# Fitting a minibinder to the loops of a DUF2911 family protein

The binding site on this DUF2911 family protein from Bacteroidota is built almost entirely of loops. Nonpolar side chains lie among histidines, charged groups and exposed backbone, so a binder must cover hydrophobic surface while finding partners for the polar groups beside it.

Target sequence: MRLLSSLIALLILFNNTAIAQHQHQSGDGYADSVNRGLIAKDTMKSSPKRVAMETIGNTHIHIEYGSPGVKGRMIWGGLVAYDQVWATGAHNATTVDFSTQVTIGGKKIPKGKYALFTIPGRDEWTLIINTKSQQHLADEYNQAEDMVRVKVKPVKTNKITQRLTYRVEKIDKEAAITIEWEYLKLVLPVKVS

The starting design is a minibinder of 63 residues: FDLSFFEPDIKNPEEYAEEKEIAARVIAEYYAAHGVTDDGQLTEEQLQELKRKILSAIQEKFF

The predicted pose of the binder on its target:
């Protein structure tokens, strides 16, 4: 329950804050607030659907994923097994849509929608682009449908990311898909045409 | 059936009791659906599918 205080200036500030929250609906606002430390304890029991997207050059990259929370649990080597294919999200396969052909791991990837899977490792992770984007988690994963596998070394972060978060970032003239959860960050370079 | 593929190195074993119960249920359902009684009767592809189903059921419970 939020405590209401004095109203006139606060109404204007709340309206501006709500407008500045624009574009990221549903669970994005809650997850962002938890990740920024604005909400001290993550009490949401669900894993909301979130979207990460950006246009880099002529390429639009659109990612949809379920965003689970740490919630005081052991993640790596706990609820997320090492050395097993993981949807890197909750409920459904994480999808990534490229509006043009891109290059990932030296492989040309035609425009279209794909699944993004990972294989967590204690030292190095494998990030996977796979053609079967429509499935529950990774239940129907088949390696024969992999377009590319890219090995990445996770970067340790100084601040915990409570809710799993994808971003699409511009790096020079190219793109990167980043994934943060707990104290780990993964960076997948994406060369845009 | 060997569950070591999802048991972590550093987690308290008592914390896996519910995960093991979920795995047992998924395994029993998989065996019944495939007409087998142990994992020695499964192909390598079926074993990998079963592992993914176990992990999915665990994560749906907790995520």
């Amino acid at each position: 329950m939020r405590l209401l205080s004095s109203l006139i200036a606060l109404l204007i500030l709340f309206n501006n804050t709500a407008i500045a929250q624009h574009q990221h609906q549903s669970g994005d606002g809650y997850a962002d607030s938890v990740n920024r430390g604005l909400i001290a304890k993550d009490t949401m029991k669900s894993s909301p659907k979130r979207v990460a997207m950006e246009t880099i050059g002529n390429t639009h990259i659109h990612i949809e994923y379920g965003s689970p929370g740490v919630k005081g649990r052991m993640i790596w080597g706990g609820l997320v097994a090492y050395d097993q294919v993981w949807a890197t999200g909750a409920h459904n396969a994480t999808t990534v849509d490229f509006s043009t052909q891109v290059t990932i791991g030296g492989k040309k990837i035609p425009k279209g929608k794909y699944a993004l899977f990972t294989i967590p490792g204690r030292d190095e992770w494998t990030l996977i682009i796979n053609t079967k984007s429509q499935q529950h988690l990774a239940d129907e994963y088949n390696q024969a449908e992999d377009m590319v596998r890219v090995k990445v070394k996770p970067v340790k972060t100084n601040k915990i990311t409570q809710r799993l978060t994808y971003r699409v970032e511009k790096i020079d003239k190219e793109a990167a898909i980043t994934i943060e959860w707990e104290y780990l960050k993964l960076v997948l370079p994406v060369k845009v045409s | 059936f060997d569950l070591s593929f999802f048991e972590p190195d550093i987690k308290n074993p008592e914390e896996y009791a519910e995960e093991k119960e979920i795995a047992a249920r998924v395994i029993a359902e998989y065996y019944a659906a495939h007409g087998v009684t142990d994992d020695g009767q499964l192909t390598e592809e079926q074993l990998q599918e079963l592992k993914r189903k176990i992990l999915s059921a665990i994560q749906e419970k907790f995520f």

It meets the target mainly through an N-terminal loop, its second helix and its C-terminal residue. Each variant is built from, and compared with, the best design so far, called the working design. All structures and binding outcomes here are computed predictions, not measurements.

## 1. Ser56Thr

When introduced into the binder, Ser56Thr greatly impairs predicted binding. Ser56, in helix 2, packs against target Leu137 and hydrogen bonds to target Asp139. Threonine touches both but loses the hydrogen bond, and neighboring binder residues Arg52, Gln59 and Glu60 also lose interactions. The added methyl group may disturb how the helix sits.

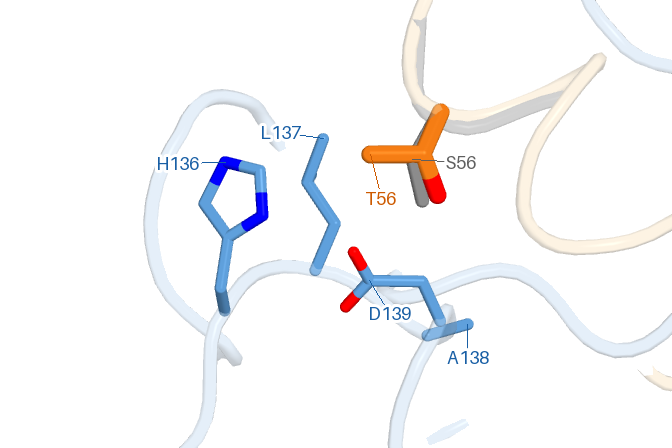
Ser56Thr beside target Leu137 and Asp139, with the old side chain gray, the new one orange and target residues blue. In every panel, a dashed line is a polar contact in that particular model; the discussion ignores those that don't recur across predictions.

## 2. Ser56Lys

The predicted outlook for Ser56Lys is strongly negative. Lysine could in principle pair with target Asp139, but the variant cannot be placed on the target reliably. Its long side chain may not fit where serine does.

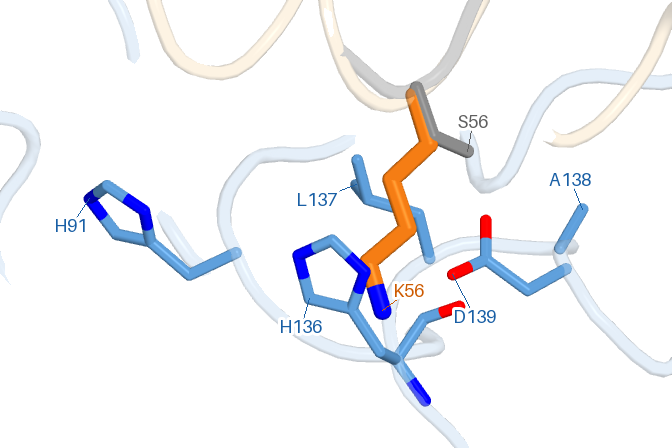
Ser56Lys, superposed on the earlier design's pose, near target Leu137, Ala138 and Asp139.

## 3. Glu60Met

All told, the Glu60Met variant is expected to bind more weakly. Glu60, in helix 2, packs against and hydrogen bonds to target His91 and His136. Methionine keeps only the packing on His136, suggesting that these imidazole rings are better served by a polar partner.

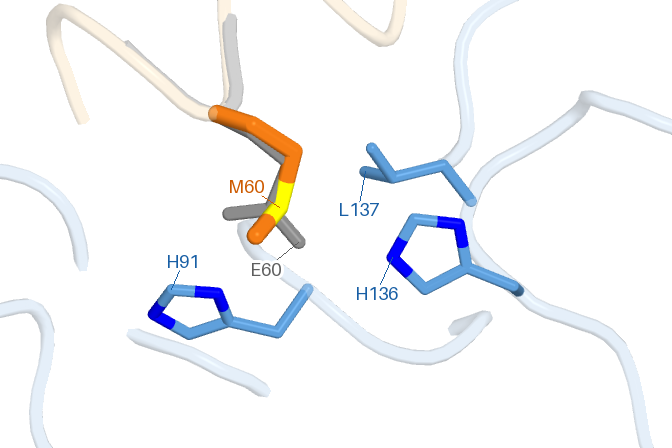
Glu60Met with target His91, His136 and Leu137.

## 4. Arg52His

In silico, Arg52His looks like a step down. From helix 2, Arg52 lies against target Ala138 and Tyr141 and hydrogen bonds to the backbone of both. Histidine merely grazes these residues and their neighbors, probably because it lacks arginine's reach and multiple hydrogen bond donors.

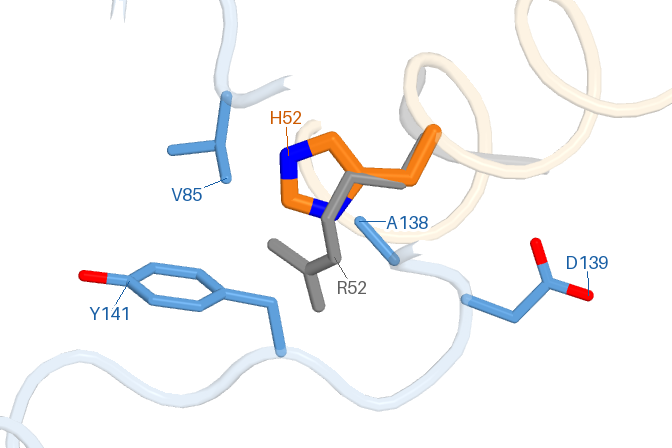
Arg52His with target Val85, Ala138, Asp139 and Tyr141.

## 5. Phe63Tyr

Phe63Tyr is a predicted regression from the working design. The binder's terminal Phe63 packs among target Pro68, Leu79, Ala90 and Trp181, while its backbone hydrogen bonds to target Ser47. Tyrosine keeps most of this and gains a hydrogen bond to target Trp86, but loses Trp181. Binder Gln59 also gives up its own bond to Trp86, and binder Phe62 its packing on Leu79. The hydroxyl appears to cost more than it contributes in this largely nonpolar pocket.

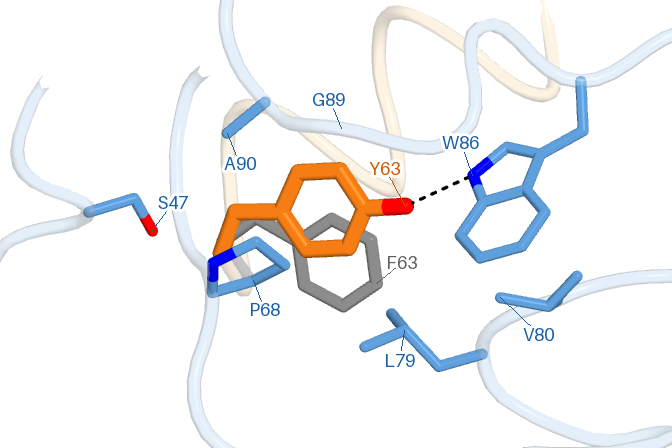
Phe63Tyr among target Ser47, Pro68, Leu79, Trp86 and Ala90.

## 6. Asp9Tyr

Asp9Tyr is unfavorable for predicted binding. Asp9, in the N-terminal loop, forms a salt bridge with target Arg122. Uncharged tyrosine finds no lasting contact, and binder Phe5 loses its packing on target Gln84. Removing the charge pair plausibly loosens the loop's hold.

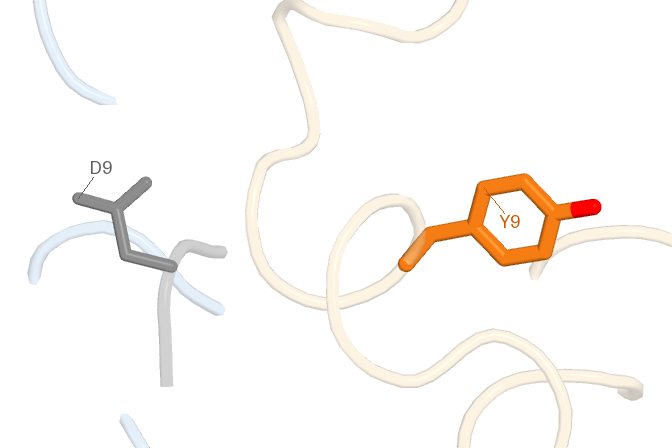
Asp9Tyr, with the old binder superposed on the new pose and no target residue near enough to draw.

## 7. Glu19Asp

Introducing Glu19Asp severely impairs modelled binding. Glu19, in helix 1, only brushes target Leu79, yet shortening it by one methylene leaves no reliable bound pose. So slight a contact does not explain the loss, although aspartate's poorer helix propensity could contribute.

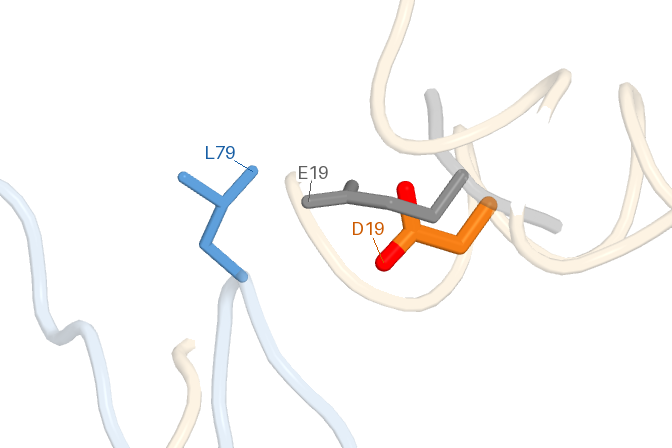
Glu19Asp beside target Leu79.

## 8. Ser56Thr/Glu60Ser

For Ser56Thr/Glu60Ser, the computed outlook is strongly negative. Thr56 does hydrogen bond to target Asp139 here, but Ser60 makes neither of glutamate's histidine bonds and only skims target His136 and Leu137. Binder Arg52 and Gln59 again lose hydrogen bonds, to target Ala138 and Trp86 respectively. Since Ser56Thr alone is already very costly, the loss cannot be assigned to Ser60.

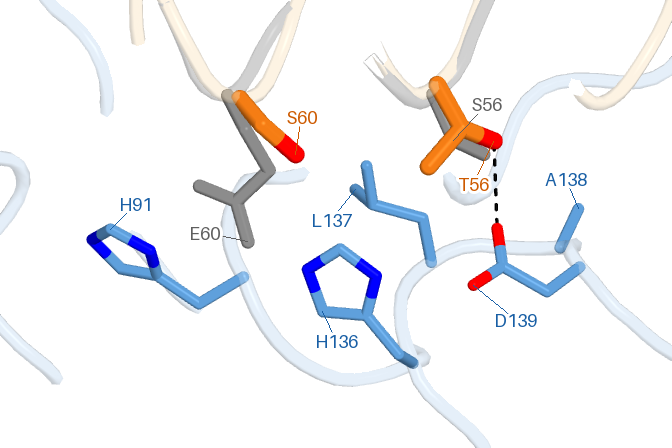
Ser56Thr/Glu60Ser with target His91, His136, Leu137 and Asp139.

## 9. Phe63Ile

Overall, the Phe63Ile variant is predicted to bind much more weakly. Isoleucine retains the backbone bond to target Ser47 and the packing on Pro68, Leu79 and Ala90. Like tyrosine, however, it misses target Trp181, and binder Phe62 leaves Leu79. Hydrophobicity alone seems insufficient, and a side chain branched at the β-carbon may be the wrong shape for the pocket.

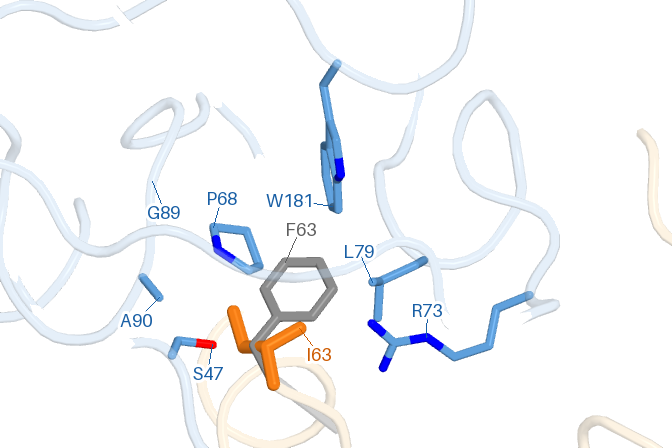
Phe63Ile among target Pro68, Leu79, Ala90 and Trp181.

## 10. Leu55Tyr/Ser56Met

Assessed in silico, Leu55Tyr/Ser56Met looks like a major downgrade. In helix 2, Leu55 packs on target Ala81 and Gln84, whereas tyrosine contacts Ala81 and Leu79. Met56 spreads over target Leu137, Ala138 and Asp139 without serine's hydrogen bond. Binder Gln48 gains a bond to Gln84, but Phe5 loses its packing there, and binder Arg52 and Glu60 lose bonds to target Tyr141 and His91 respectively. The extra bulk may shift the helix, though the two substitutions cannot be judged separately.

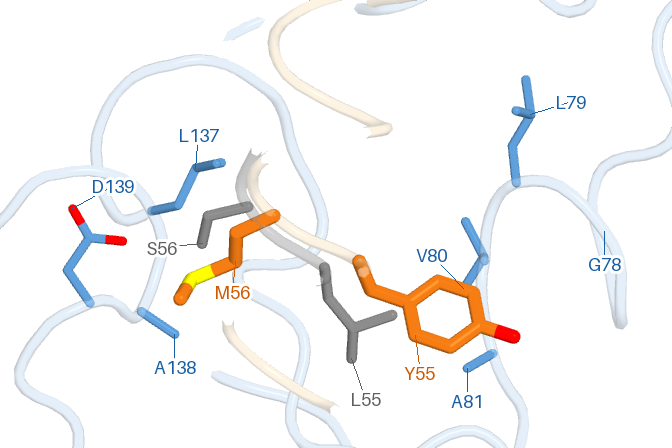
Leu55Tyr/Ser56Met with target Leu79, Ala81, Leu137 and Asp139.

## 11. Arg52Glu

Arg52Glu marks a large predicted regression from the working design, and no dependable pose emerges. Glutamate cannot donate arginine's hydrogen bonds to the backbone of target Ala138 and Tyr141. It would also bring negative charge near target Asp139, which may be why it fares worse than histidine.

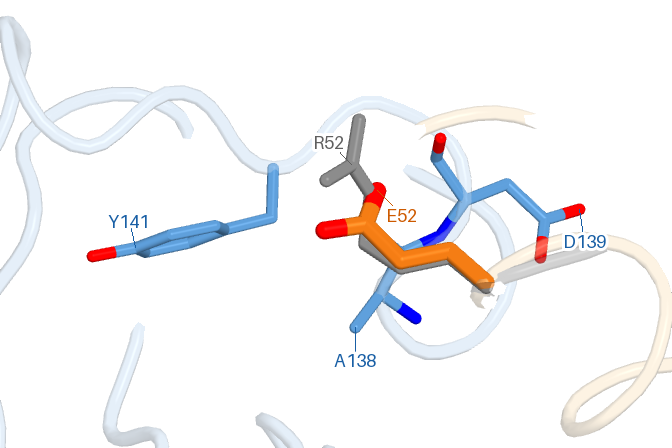
Arg52Glu, superposed on the earlier design's pose, near target Ala138, Asp139 and Tyr141.

## 12. Glu19Met/Glu60Ser

Glu19Met/Glu60Ser is roughly neutral for predicted binding. Met19 packs on target Leu79, which glutamate only brushed, and Ser60 keeps a hydrogen bond to target His136 while losing His91. Binder Asp9 gains packing on target Met74, but binder Phe5, Arg52 and Ser56 each lose an interaction. A gain at one position may offset a loss at the other, or both may matter little. The starting sequence remains the working design.

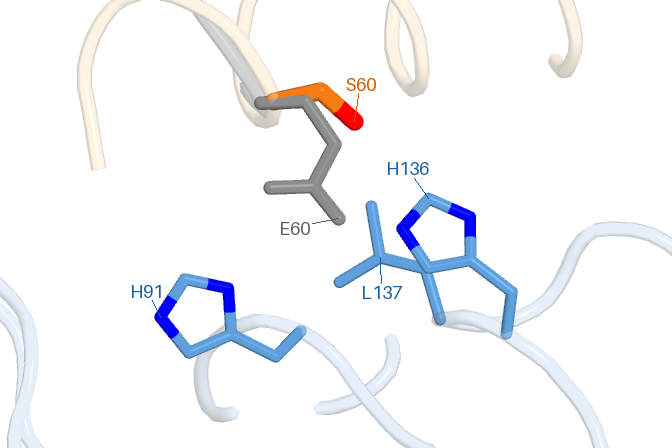
The Glu60Ser substitution with target His91, His136 and Leu137.

## 13. Ser56Asn

When placed in the binder, Ser56Asn sharply impairs predicted binding. Asparagine preserves both the packing on target Leu137 and the hydrogen bond to target Asp139, so the contacts do not account for the result. Every replacement tried here is larger than serine, which suggests that size matters more than the hydrogen bond.

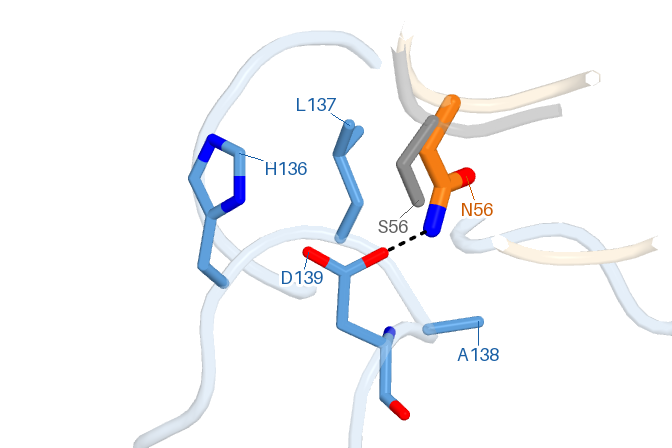
Ser56Asn with target His136, Leu137, Ala138 and Asp139.

## 14. Ile10Lys/Glu19Met

The predicted outlook for Ile10Lys/Glu19Met is positive. In the N-terminal loop, Ile10 packs on target Met74, whereas Lys10 has no persistent target contact. Binder Asp9 now packs on Met74, and binder Glu7 forms a backbone-to-backbone hydrogen bond with target Gly77, although Phe5 loses its packing on target Gln84.

Met19 again packs on target Leu79, a natural partner for a flexible nonpolar side chain. Neither substitution is tested alone, so the credit belongs to the pair. Both are carried into the new working design.

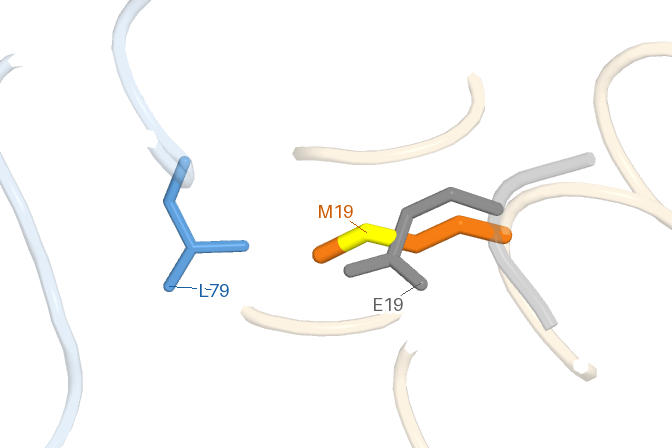
The Glu19Met substitution beside target Leu79.

## 15. Glu15Leu

All told, the Glu15Leu variant is expected to bind more strongly. Glu15, one helical turn from Met19, scarcely reaches target Arg73. Leucine packs on both Arg73 and Leu79, probably extending the nonpolar cover over this loop. Elsewhere, binder Glu7 packs on target Gly77, Asn12 hydrogen bonds to the backbone of target Gly72, and Phe63 adds a backbone-to-backbone bond with target Ser47. Leu15 joins the working design.

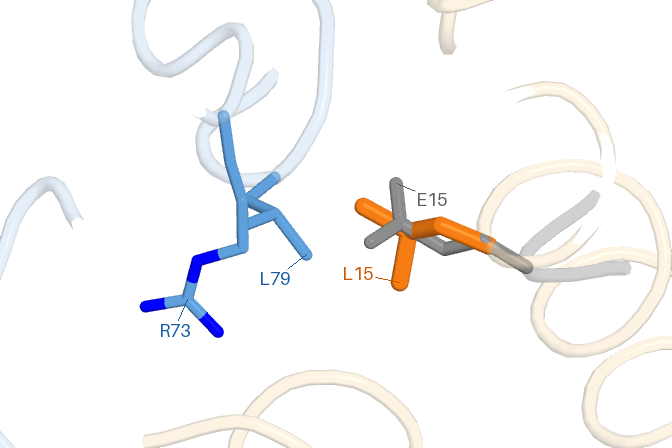
Glu15Leu with target Arg73 and Leu79.

## 16. Phe63Leu

In silico, Phe63Leu looks about even with the working design. Leucine gives up packing on target Val80 and Ala90 and the added backbone bond with Ser47, and binder Arg52 loses its bond to target Ala138. Unlike tyrosine and isoleucine, however, leucine still reaches target Trp181 as well as Pro68 and Leu79. That contact may matter more than aromaticity, although those substitutions were made in an earlier background. Phe63 is retained.

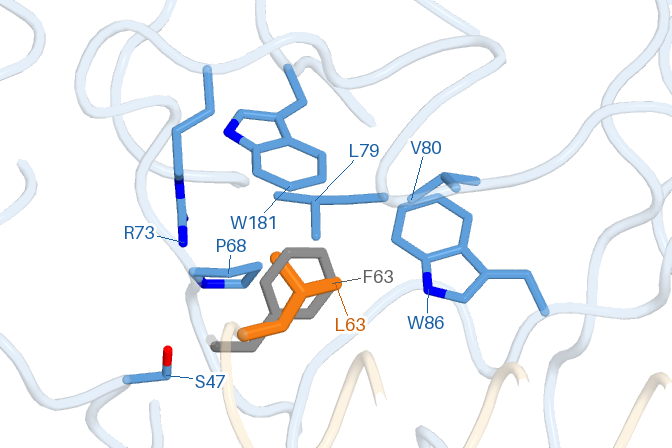
Phe63Leu among target Ser47, Pro68, Leu79 and Trp181.

## 17. Leu15Phe

Relative to the working design, Leu15Phe is a predicted step back. Phenylalanine packs on target Arg73 but no longer on Leu79. As glutamate also misses Leu79, leucine's advantage seems to lie in a shape that meets both residues at once.

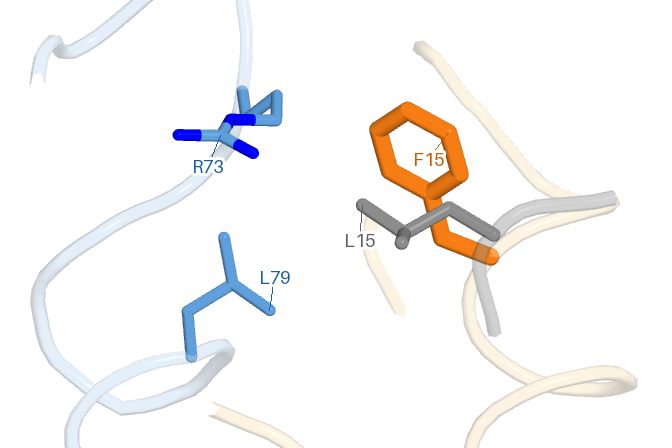
Leu15Phe with target Arg73 and Leu79.

## 18. Phe5Val/Pro8Val

Phe5Val/Pro8Val is highly unfavorable for predicted binding. In the working design these loop residues make only glancing contacts, Phe5 with target Ala81 and Gln84 and Pro8 with target Met74. Val5 has no stable contact, and Val8 just grazes target Gly77. Farther away, binder Met19 and Arg52 lose their packing on target Leu79 and Tyr141 respectively. The original pair may help shape the loop and seat the binder, but their separate roles are unresolved.

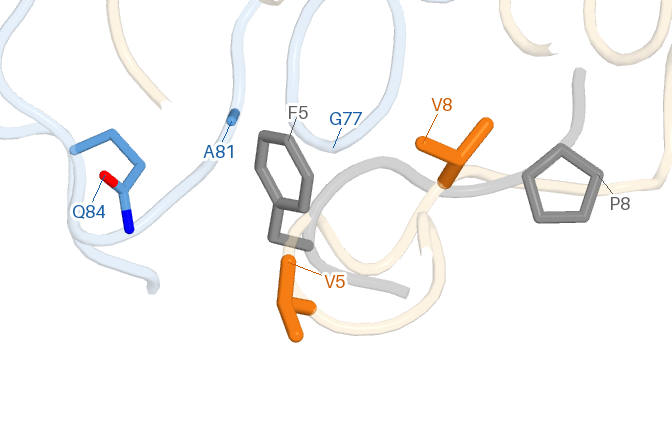
Phe5Val/Pro8Val with target Gly77, Ala81 and Gln84.

## The final design and what the target asks of a binder

The best design carries Ile10Lys/Glu15Leu/Glu19Met. It is predicted to bind far better than the starting design, and its interface is modelled with confidence.

Final sequence: FDLSFFEPDKKNPELYAEMKEIAARVIAEYYAAHGVTDDGQLTEEQLQELKRKILSAIQEKFF

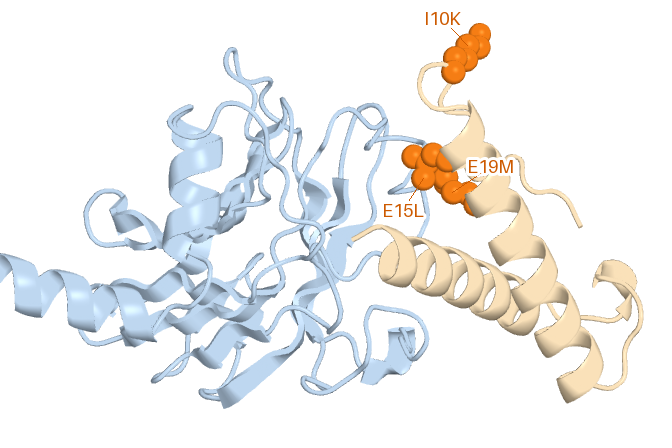
The final complex, with the target pale blue, the binder pale orange and the side chains that differ from the start as orange spheres.

The predictions favor nonpolar cover around target Leu79. Leucine suits binder position 15 better than glutamate or phenylalanine, and methionine at 19, accepted together with Lys10, packs on Leu79 alongside it and Phe62. Position 63 calls for a nonpolar side chain that reaches target Trp181, with phenylalanine and leucine performing about equally.

Along helix 2, the predictions favor arginine at 52 to bond with the backbone of target Ala138 and Tyr141, and a small serine at 56 against target Leu137 and Asp139. Position 60 appears to need a polar partner for target His136, and glutamate engages His91 as well. Binder Leu55 packs on target Ala81 and Gln84, and Gln59 bonds to the backbone of Leu79, though neither is varied alone.

In the N-terminal loop, the predictions favor keeping Asp9 and the Phe5 and Pro8 pair. In the final model Asp9 bonds to the backbone of target Met74, while binder Glu7 supplies the salt bridge to target Arg122.

The changes to avoid, on these predictions, are larger residues at 56, histidine or an acid at 52, methionine at 60, tyrosine or isoleucine at 63, tyrosine at 9 and aspartate at 19. Several of these look conservative, but the site appears to distinguish shape as closely as chemical class.